User: The target is the Co2+/Mg2+ efflux protein ApaG from Oceanospirillum.

Target sequence: MTELTSPTTPEQPENVADLIAVSVEPRFIKAESSADKAQHVFSYRVTIKNGHASTVQVLGRYWKITDGNGSEEEVSGKGVVGEQPVIPSGEQYVYTSGAVFPTPIGFMQGHLELLDVDKGETFKVLVPTFRLAMPSILQ

Starting nanobody (VHH), numbered sequentially along the chain: QLQLVESGGGLVQAGGSMRLSCAASGSISLSLEGWHRQAPGKQRELVAAIFSSATEYDDSVKGRFTISRDNTKNTVYLQMNSLKVEDTAVYYCARQRISRLGRYYWGQGTQVTVSS

Here is the predicted structure of the unmutated complex.
């Protein structure tokens, strides 16, 4: 028997971080790189899409950076690219940054720290490990 | 210590062209440069970025805007063609030193107004 009911307020997700989509698109910068100097330069474009009903603000980021020799470094700081963008519901923010590795392959992972502007609460959004690699080493 | 100075903004008719310049007062050996804009009531958004010879553009400006760099003048340009009223904004140049803790520098902005 199919029951007709009025829509009720949808249940809100328990983990607001699942509503924030972060994607990263790295690119090898050949002109600035030199294997002889152990210098492998990349840019990476980050897209932050707000699927949450609330407005969110990016407060900071944390990166764990791993080179091809397994050496690790951690970096953190306020904001992204010198600002703390406010992202309304359904909108996105895009920025580009860069990294230098001593090896032709490396990895970054971490999280963004966000503020739910409507609730005044902070939460973290994981950024899954992404690979930064010279195209030739991927062959 | 690094200072960025934008110039070239102003009033232009829709369909027109304008070139913005961003001169830097110091040098950073490895930097990513970009142009951002902020329209009234909106967040600052990336318009174009250049790193060495690699460029990236927001979809709304592809084919109309061109970012370029003159290394001898330590200056980054934004050539804006086929301007639309929705391109009206304050345009900011930015430069980031590429390092694991690199500093990001912003100019003070230049107004671009596109009239119909």
């Amino acid at each position: 028997m199919t029951e007709l009911t009025s829509p009720t307020t949808p249940e809100q997700p328990e983990n607001v971080a699942d509503l924030i989509a972060v994607s990263v698109e790295p690119r090898f910068i050949k002109a600035e790189s030199s294997a002889d100097k152990a210098q492998h330069v990349f840019s990476y474009r980050v897209t932050i899409k707000n699927g949450h009903a609330s407005t969110v603000q990016v407060l900071g980021r944390y990166w764990k950076i791993t080179d091809g020799n397994g050496s690790e470094e951690e970096v953190s700081g306020k904001g992204v690219v010198g600002e703390q963008p406010v992202i309304p519901s359904g909108e996105q923010y895009v920025y580009t940054s860069g990294a230098v590795f001593p090896t032709p392959i490396g990895f970054m992972q971490g999280h963004l720290e966000l503020l739910d502007v409507d609730k005044g609460e902070t939460f973290k959004v994981l950024v899954p490990t992404f690979r930064l690699a010279m195209p030739s080493i991927l062959q | 210590q690094l200072q960025l100075v934008e110039s070239g903004g102003g009033l232009v008719q829709a369909g027109g062209s304008m070139r913005l310049s961003c001169a830097a007062s110091g040098s950073i050996s490895l930097s990513l440069e970009g142009w951002h804009r902020q329209a009234p009531g909106k967040q600052r958004e990336l318009v174009a970025a250049i790193f060495s010879s690699a460029t990236e553009y927001d979809d709304s400006v592809k084919g109309r805007f061109t970012i370029s760099r003159d290394n001898t003048k330590n200056t980054v340009y934004l050539q804006m063609n086929s301007l639309k009223v929705e391109d009206t904004a304050v345009y900011y140049c930015a430069r980031q030193r590429i390092s694991r803790l690199g500093r990001y520098y912003w100019g003070q902005g230049t107004q671009v107004t596109v009239s119909s």

All structures and binding outcomes here are computed predictions, not measurements.

In the binder's CDR3, I98 rests against target G98 and A99. Is I98->T predicted to strengthen or weaken binding?

Expert: It is predicted to weaken it, so the starting design remains the current lead. The mutant has no reliable bound pose. Threonine is shorter and more polar than isoleucine, and probably covers these small target residues less well.

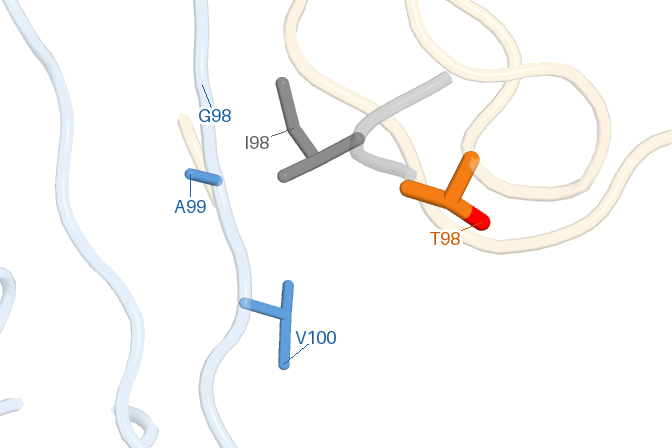
Binder I98->T, with the old side chain in gray, the new one in orange, and target G98, A99 and V100 in blue. Each close-up shows one of several predicted models, with close polar atoms joined by dashes; only those that persist from model to model count as bonds in the text.

User: Binder S52 hydrogen-bonds to target E32, while binder A54 touches target R27. Binder R100 contacts target I65, E73 (a salt bridge) and the V100 backbone, and binder Y104 lies against target V81 and G82. Do S52->R, A54->G, R100->S and Y104->F together disrupt the modelled association?

Expert: Yes, predicted association suffers, and none is kept. No dependable pose emerges. Losing the salt bridge may contribute, but the four effects cannot be separated.

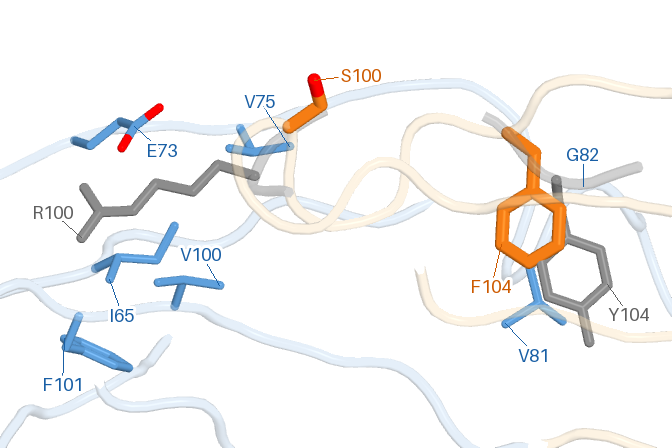
Binder R100->S and Y104->F, with target I65, E73, V81, G82 and V100.

User: In CDR2, binder E56 forms a salt bridge with target R27 and a hydrogen bond with target T96. Is predicted binding preserved with E56->R?

Expert: No, it is predicted to fall, and E56 stays. The mutant cannot be placed with confidence. Reversing the charge likely turns attraction to a target arginine into repulsion.

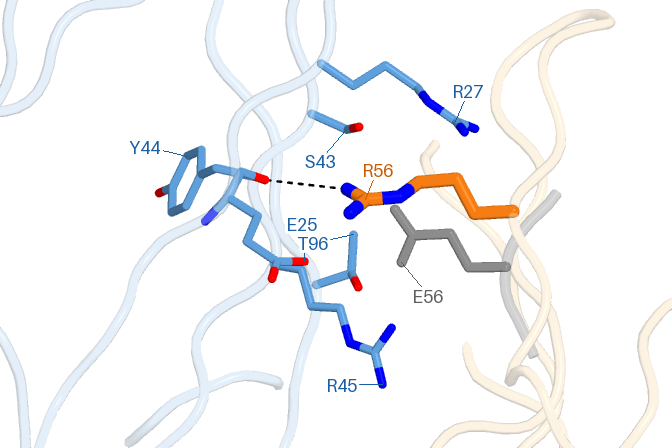
Binder E56->R, with target R27, R45 and T96.

User: S52, also in the binder's CDR2, sits against target E32 and hydrogen-bonds to it. Is the single mutant S52->R predicted to be the better binder?

Expert: No, it is predicted to be worse, and the current lead stands. Its pose is too uncertain to assign contacts. Arginine could in principle pair with glutamate, so the result suggests that fit matters more here than opposite charge.

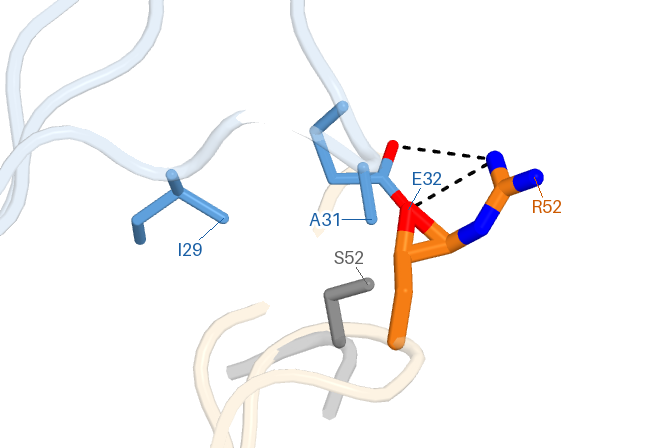
Binder S52->R, with target I29, A31 and E32.

User: Binder G102, in CDR3, has no stable contact with the target. Tell me if G102->R compromises predicted binding.

Expert: It doesn't; predicted binding is far stronger, and this mutant becomes the current lead. R102 hydrogen-bonds to target S97 and the backbone of target G98, despite the like charge of target R61 nearby. Elsewhere, binder E56 gains a salt bridge with target R45, and binder Q96 and Y104 gain hydrogen bonds to the target's T96 backbone and R61, respectively. The long side chain probably anchors the loop across a gap that glycine cannot span.

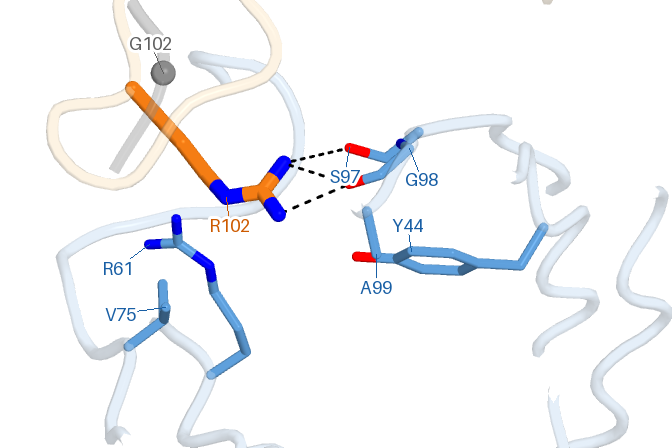
Binder G102->R, with target R61, S97 and G98.

User: In the same binder loop, S99 makes no lasting target contact. Does S99->G weaken or strengthen the modelled grip?

Expert: It strengthens the modelled grip and joins R102 in the current lead. G99 only grazes target V100, so direct contact hardly explains the gain. Glycine may let the loop adopt a more suitable backbone shape.

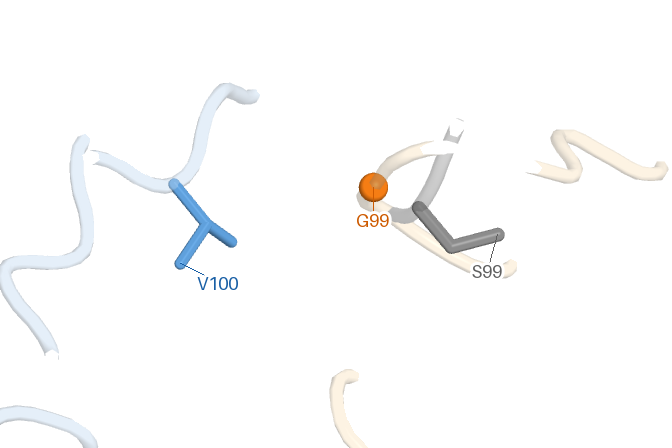
Binder S99->G, with target V100.

User: Binder L30, in CDR1, lies against target E32 and V41. Binder Y57 and D58, in CDR2, brush target R45, and binder R100 now only skims target E73. Are L30->I, Y57->V, D58->Y and R100->F together predicted to strengthen or weaken binding?

Expert: They are predicted to weaken it, and all are dropped. The pose shifts, with binder I30 meeting target V41 and V100. Binder Y58 lies against target Y93 and V94, hydrogen-bonding to the latter's backbone, while binder V57 and F100 make no stable contacts. Binder H36 gains target E83, but binder L32 leaves target T96 and S97 for V81. The shift may cost more than the new contacts return, though no single substitution can be blamed.

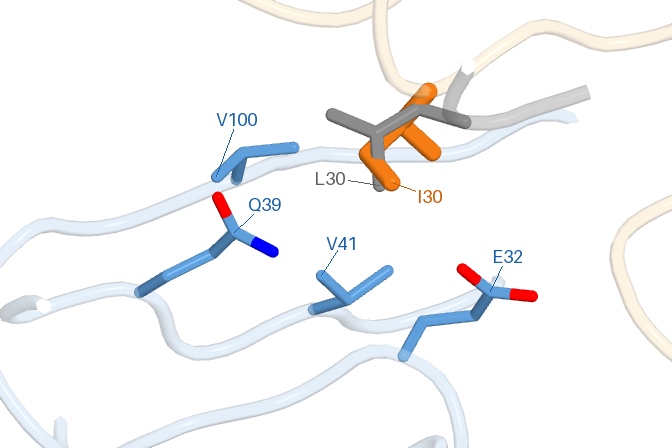
Binder L30->I, with target E32, Q39, V41 and V100.

User: In the current lead, S52 rests against target E32. Does S52->F disrupt the predicted association?

Expert: Yes, predicted association is weaker, so serine stays. F52 touches target E32 and V41, but binder L30 loses both, and binder F51 loses target E32. The ring seems to displace its neighbours, which fits the earlier result with bulky arginine.

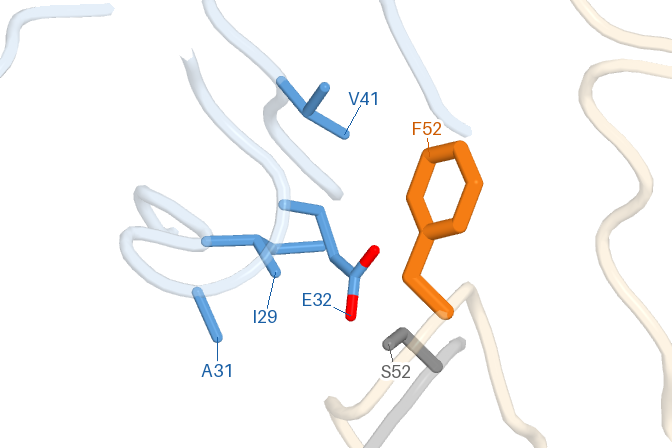
Binder S52->F, with target I29, E32 and V41.

User: Binder L32, in CDR1, covers target T96 and S97. In the binder's CDR3, R97 has no regular partner, I98 touches target G98 and A99, and R102 hydrogen-bonds to target S97 and the G98 backbone. Is computed binding preserved with L32->F, R97->D, I98->V and R102->P?

Expert: No, computed binding is greatly reduced, and the current lead is unchanged. There is no trustworthy pose. Proline cannot supply arginine's hydrogen bonds and restricts the backbone, making it a plausible cause, but the other three could also contribute.

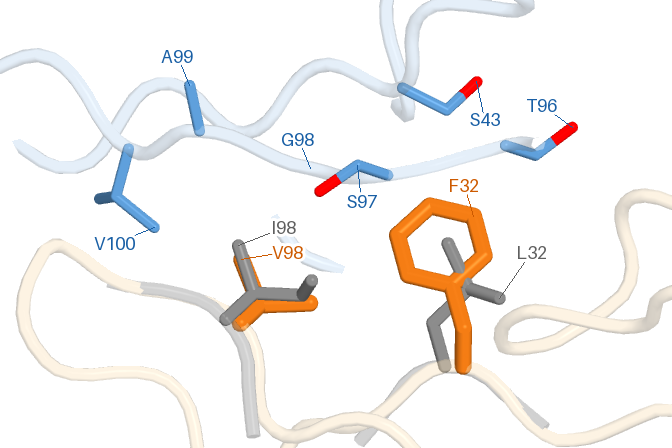
Binder L32->F and I98->V, with target T96, S97, G98 and A99.

User: Take L32->F alone, replacing the binder leucine over target T96 and S97. Is this mutant predicted to be the better binder?

Expert: No, it is predicted to be far worse and is not adopted. F32 touches only target T96. Binder L30 loses target V41, and the binder's framework residues Q43 and L46 lose target Q92 and V94, respectively. In this design, the larger ring may disturb how the binder sits.

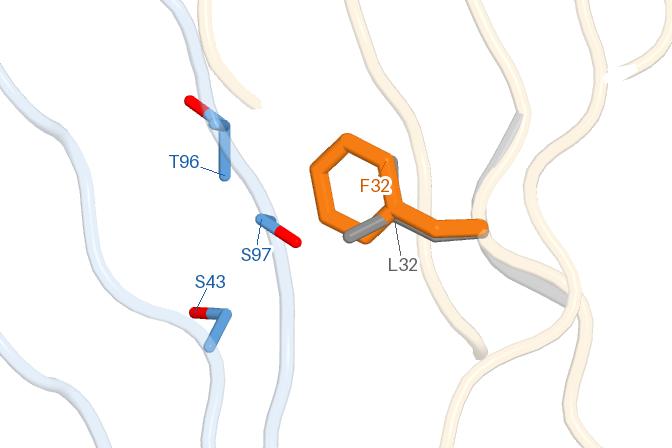
Binder L32->F, with target S43, T96 and S97.

User: Binder E56 now pairs with target R45 and hydrogen-bonds to target T96. Tell me if E56->L compromises predicted binding.

Expert: Yes, predicted binding is severely compromised, so E56 remains. In a shifted pose, L56 lies against target V94 and Y95. Binder H36 gains target E83, while binder L32 loses target S97. Leucine can form neither of glutamate's side-chain bonds, and nonpolar contact apparently does not compensate.

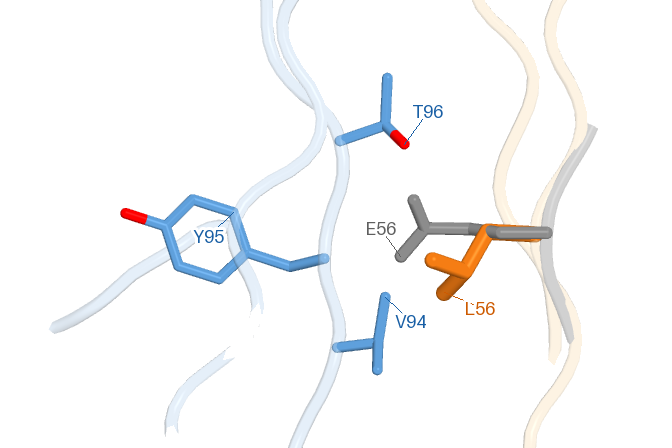
Binder E56->L, with the old binder overlaid on the new pose beside target V94, Y95 and T96.

User: Binder L32 covers target T96 and S97, and binder A54 grazes target R27 and I29. Binder R100 brushes target E73, while binder L101 has no consistent contact. Do L32->F, A54->I, R100->G and L101->G together weaken or strengthen the modelled grip?

Expert: They strengthen the modelled grip, and all four enter the current lead. Binder F32 covers both target T96 and S97, binder I54 settles against target I29, and both new glycines lightly touch target E73. Binder L30 gains target Q39 and binder H36 hydrogen-bonds to target E83, although binder Q43 and L46 lose contacts.

Since L32->F alone is strongly unfavorable, its surroundings evidently matter. Fuller packing at position 54 or a more flexible CDR3 may be responsible, but neither is isolated.

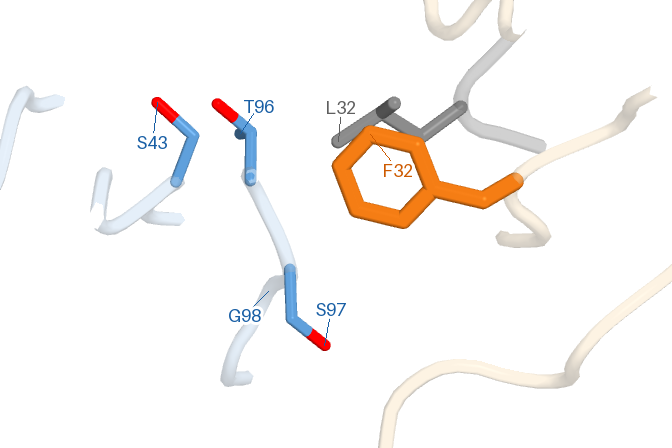
Binder L32->F, with target S43, T96, S97 and G98.

User: Binder F32 now lies over target T96 and S97. Is F32->S predicted to strengthen or weaken binding?

Expert: Neither; predicted binding stays about the same, and the current lead keeps F32. S32 makes no stable contact, while binder F51 trades target I29 for S43 and G98. That rearrangement may compensate, and the ring appears dispensable in this setting.

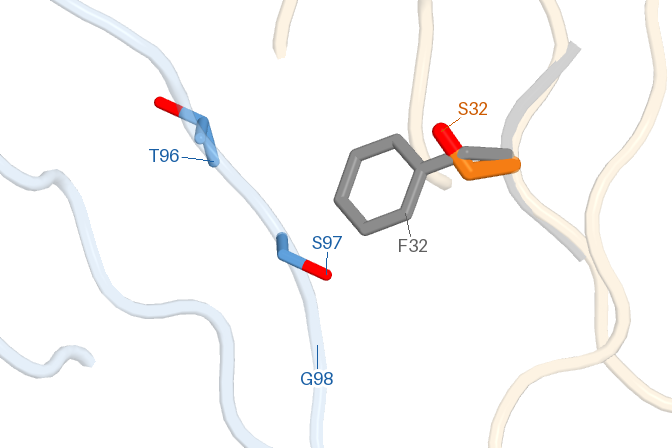
Binder F32->S, with target T96, S97 and G98.

User: In this lead, S52 both touches and hydrogen-bonds to target E32. Does S52->F disrupt the computed association here?

Expert: Yes, computed association is weaker, and serine is retained. F52 contacts target E32 and V41 without the hydrogen bond. Despite some gains elsewhere, binder L30 loses target Q39 and V41, and binder F51 loses target I29. Crowding is again the likely reason.

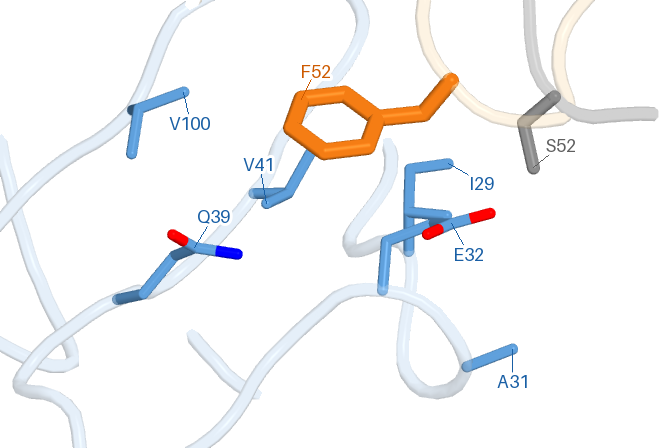
Binder S52->F, with target I29, E32, Q39 and V41.

User: Binder E56 now rests on target T96, hydrogen-bonding to its side chain and backbone. Is predicted binding preserved with E56->D?

Expert: Yes, it is predicted to be essentially preserved, and the current lead keeps E56. The shorter D56 makes both kinds of hydrogen bond. Alongside the arginine and leucine results, this suggests that the carboxylate matters more than side-chain length.

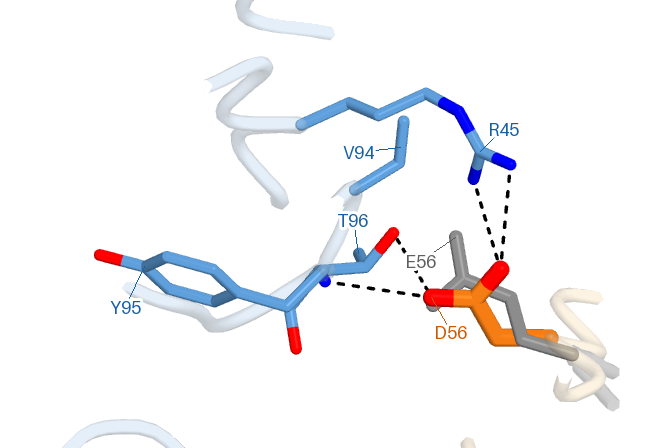
Binder E56->D, with target R45, Y95 and T96.

User: Binder F51, in CDR2, nestles against target I29, E32 and V41. Is the F51->V mutant predicted to be the better binder?

Expert: No, it is predicted to be far worse, so F51 stays. The mutant has no convincing pose. Valine is also hydrophobic, but is probably too small to span the patch that the ring covers.

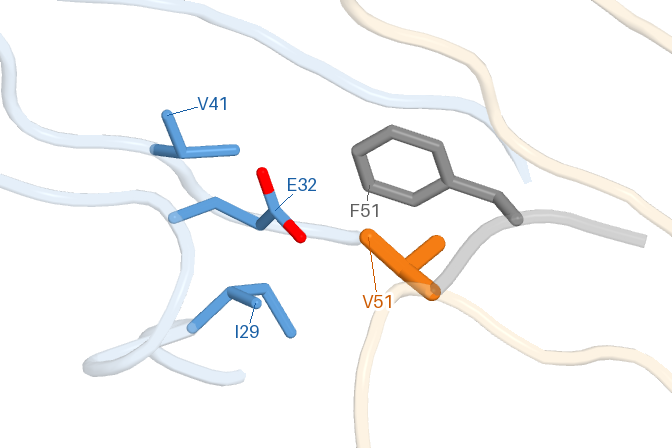
Binder F51->V, with target I29, E32 and V41.

User: Binder R102 now lies along target V75 and hydrogen-bonds to the backbone of target G98. Tell me if R102->K compromises predicted binding.

Expert: No, predicted binding is intact and about equal, so the current lead keeps R102. K102 retains both contacts and adds hydrogen bonds to target Y44 and S97. Either long, positively charged donor seems to serve.

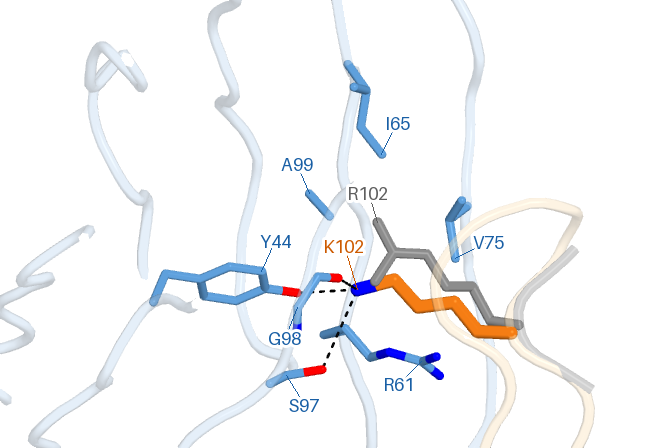
Binder R102->K, with target Y44, V75, S97 and G98.

User: Which design is best overall, and what does this target want from a binder?

Expert: The best carries L32->F, A54->I, S99->G, R100->G, L101->G and G102->R. It is predicted to bind far better than the start, with a confidently modelled interface.

Final sequence: QLQLVESGGGLVQAGGSMRLSCAASGSISLSFEGWHRQAPGKQRELVAAIFSSITEYDDSVKGRFTISRDNTKNTVYLQMNSLKVEDTAVYYCARQRIGGGRRYYWGQGTQVTVSS

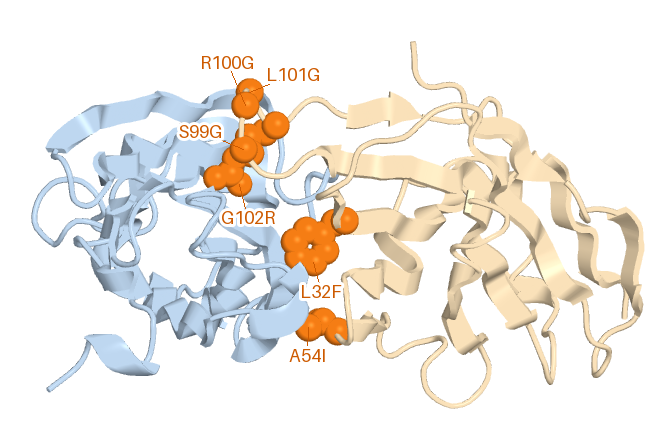
The final complex, with the target in pale blue, the binder in pale orange, and side chains that differ from the start as orange spheres.

In the binder's CDR3, the predictions favor arginine or lysine at 102, reaching target V75 and the G98 backbone. They prefer isoleucine to threonine at binder 98, over target G98, A99 and V100, and glycine to serine at binder 99. In CDR2, they favor a large hydrophobic ring at 51 against target I29, E32 and V41, a small serine at 52 beside target E32, and either acidic residue at 56 for target T96.

Binder I54, G100 and G101 have support only as part of a group, and the effect of binder position 32 depends on its surroundings. Binder L30 on target V41, binder H36 and R44 on target E83, and binder L46 and Y104 on target V81 round out the modelled interface, though none is varied alone.

The predictions argue against bulk at binder 52, a positive or nonpolar side chain at 56, shrinking the hydrophobic residues at 51 and 98, and introducing phenylalanine at 32 on its own.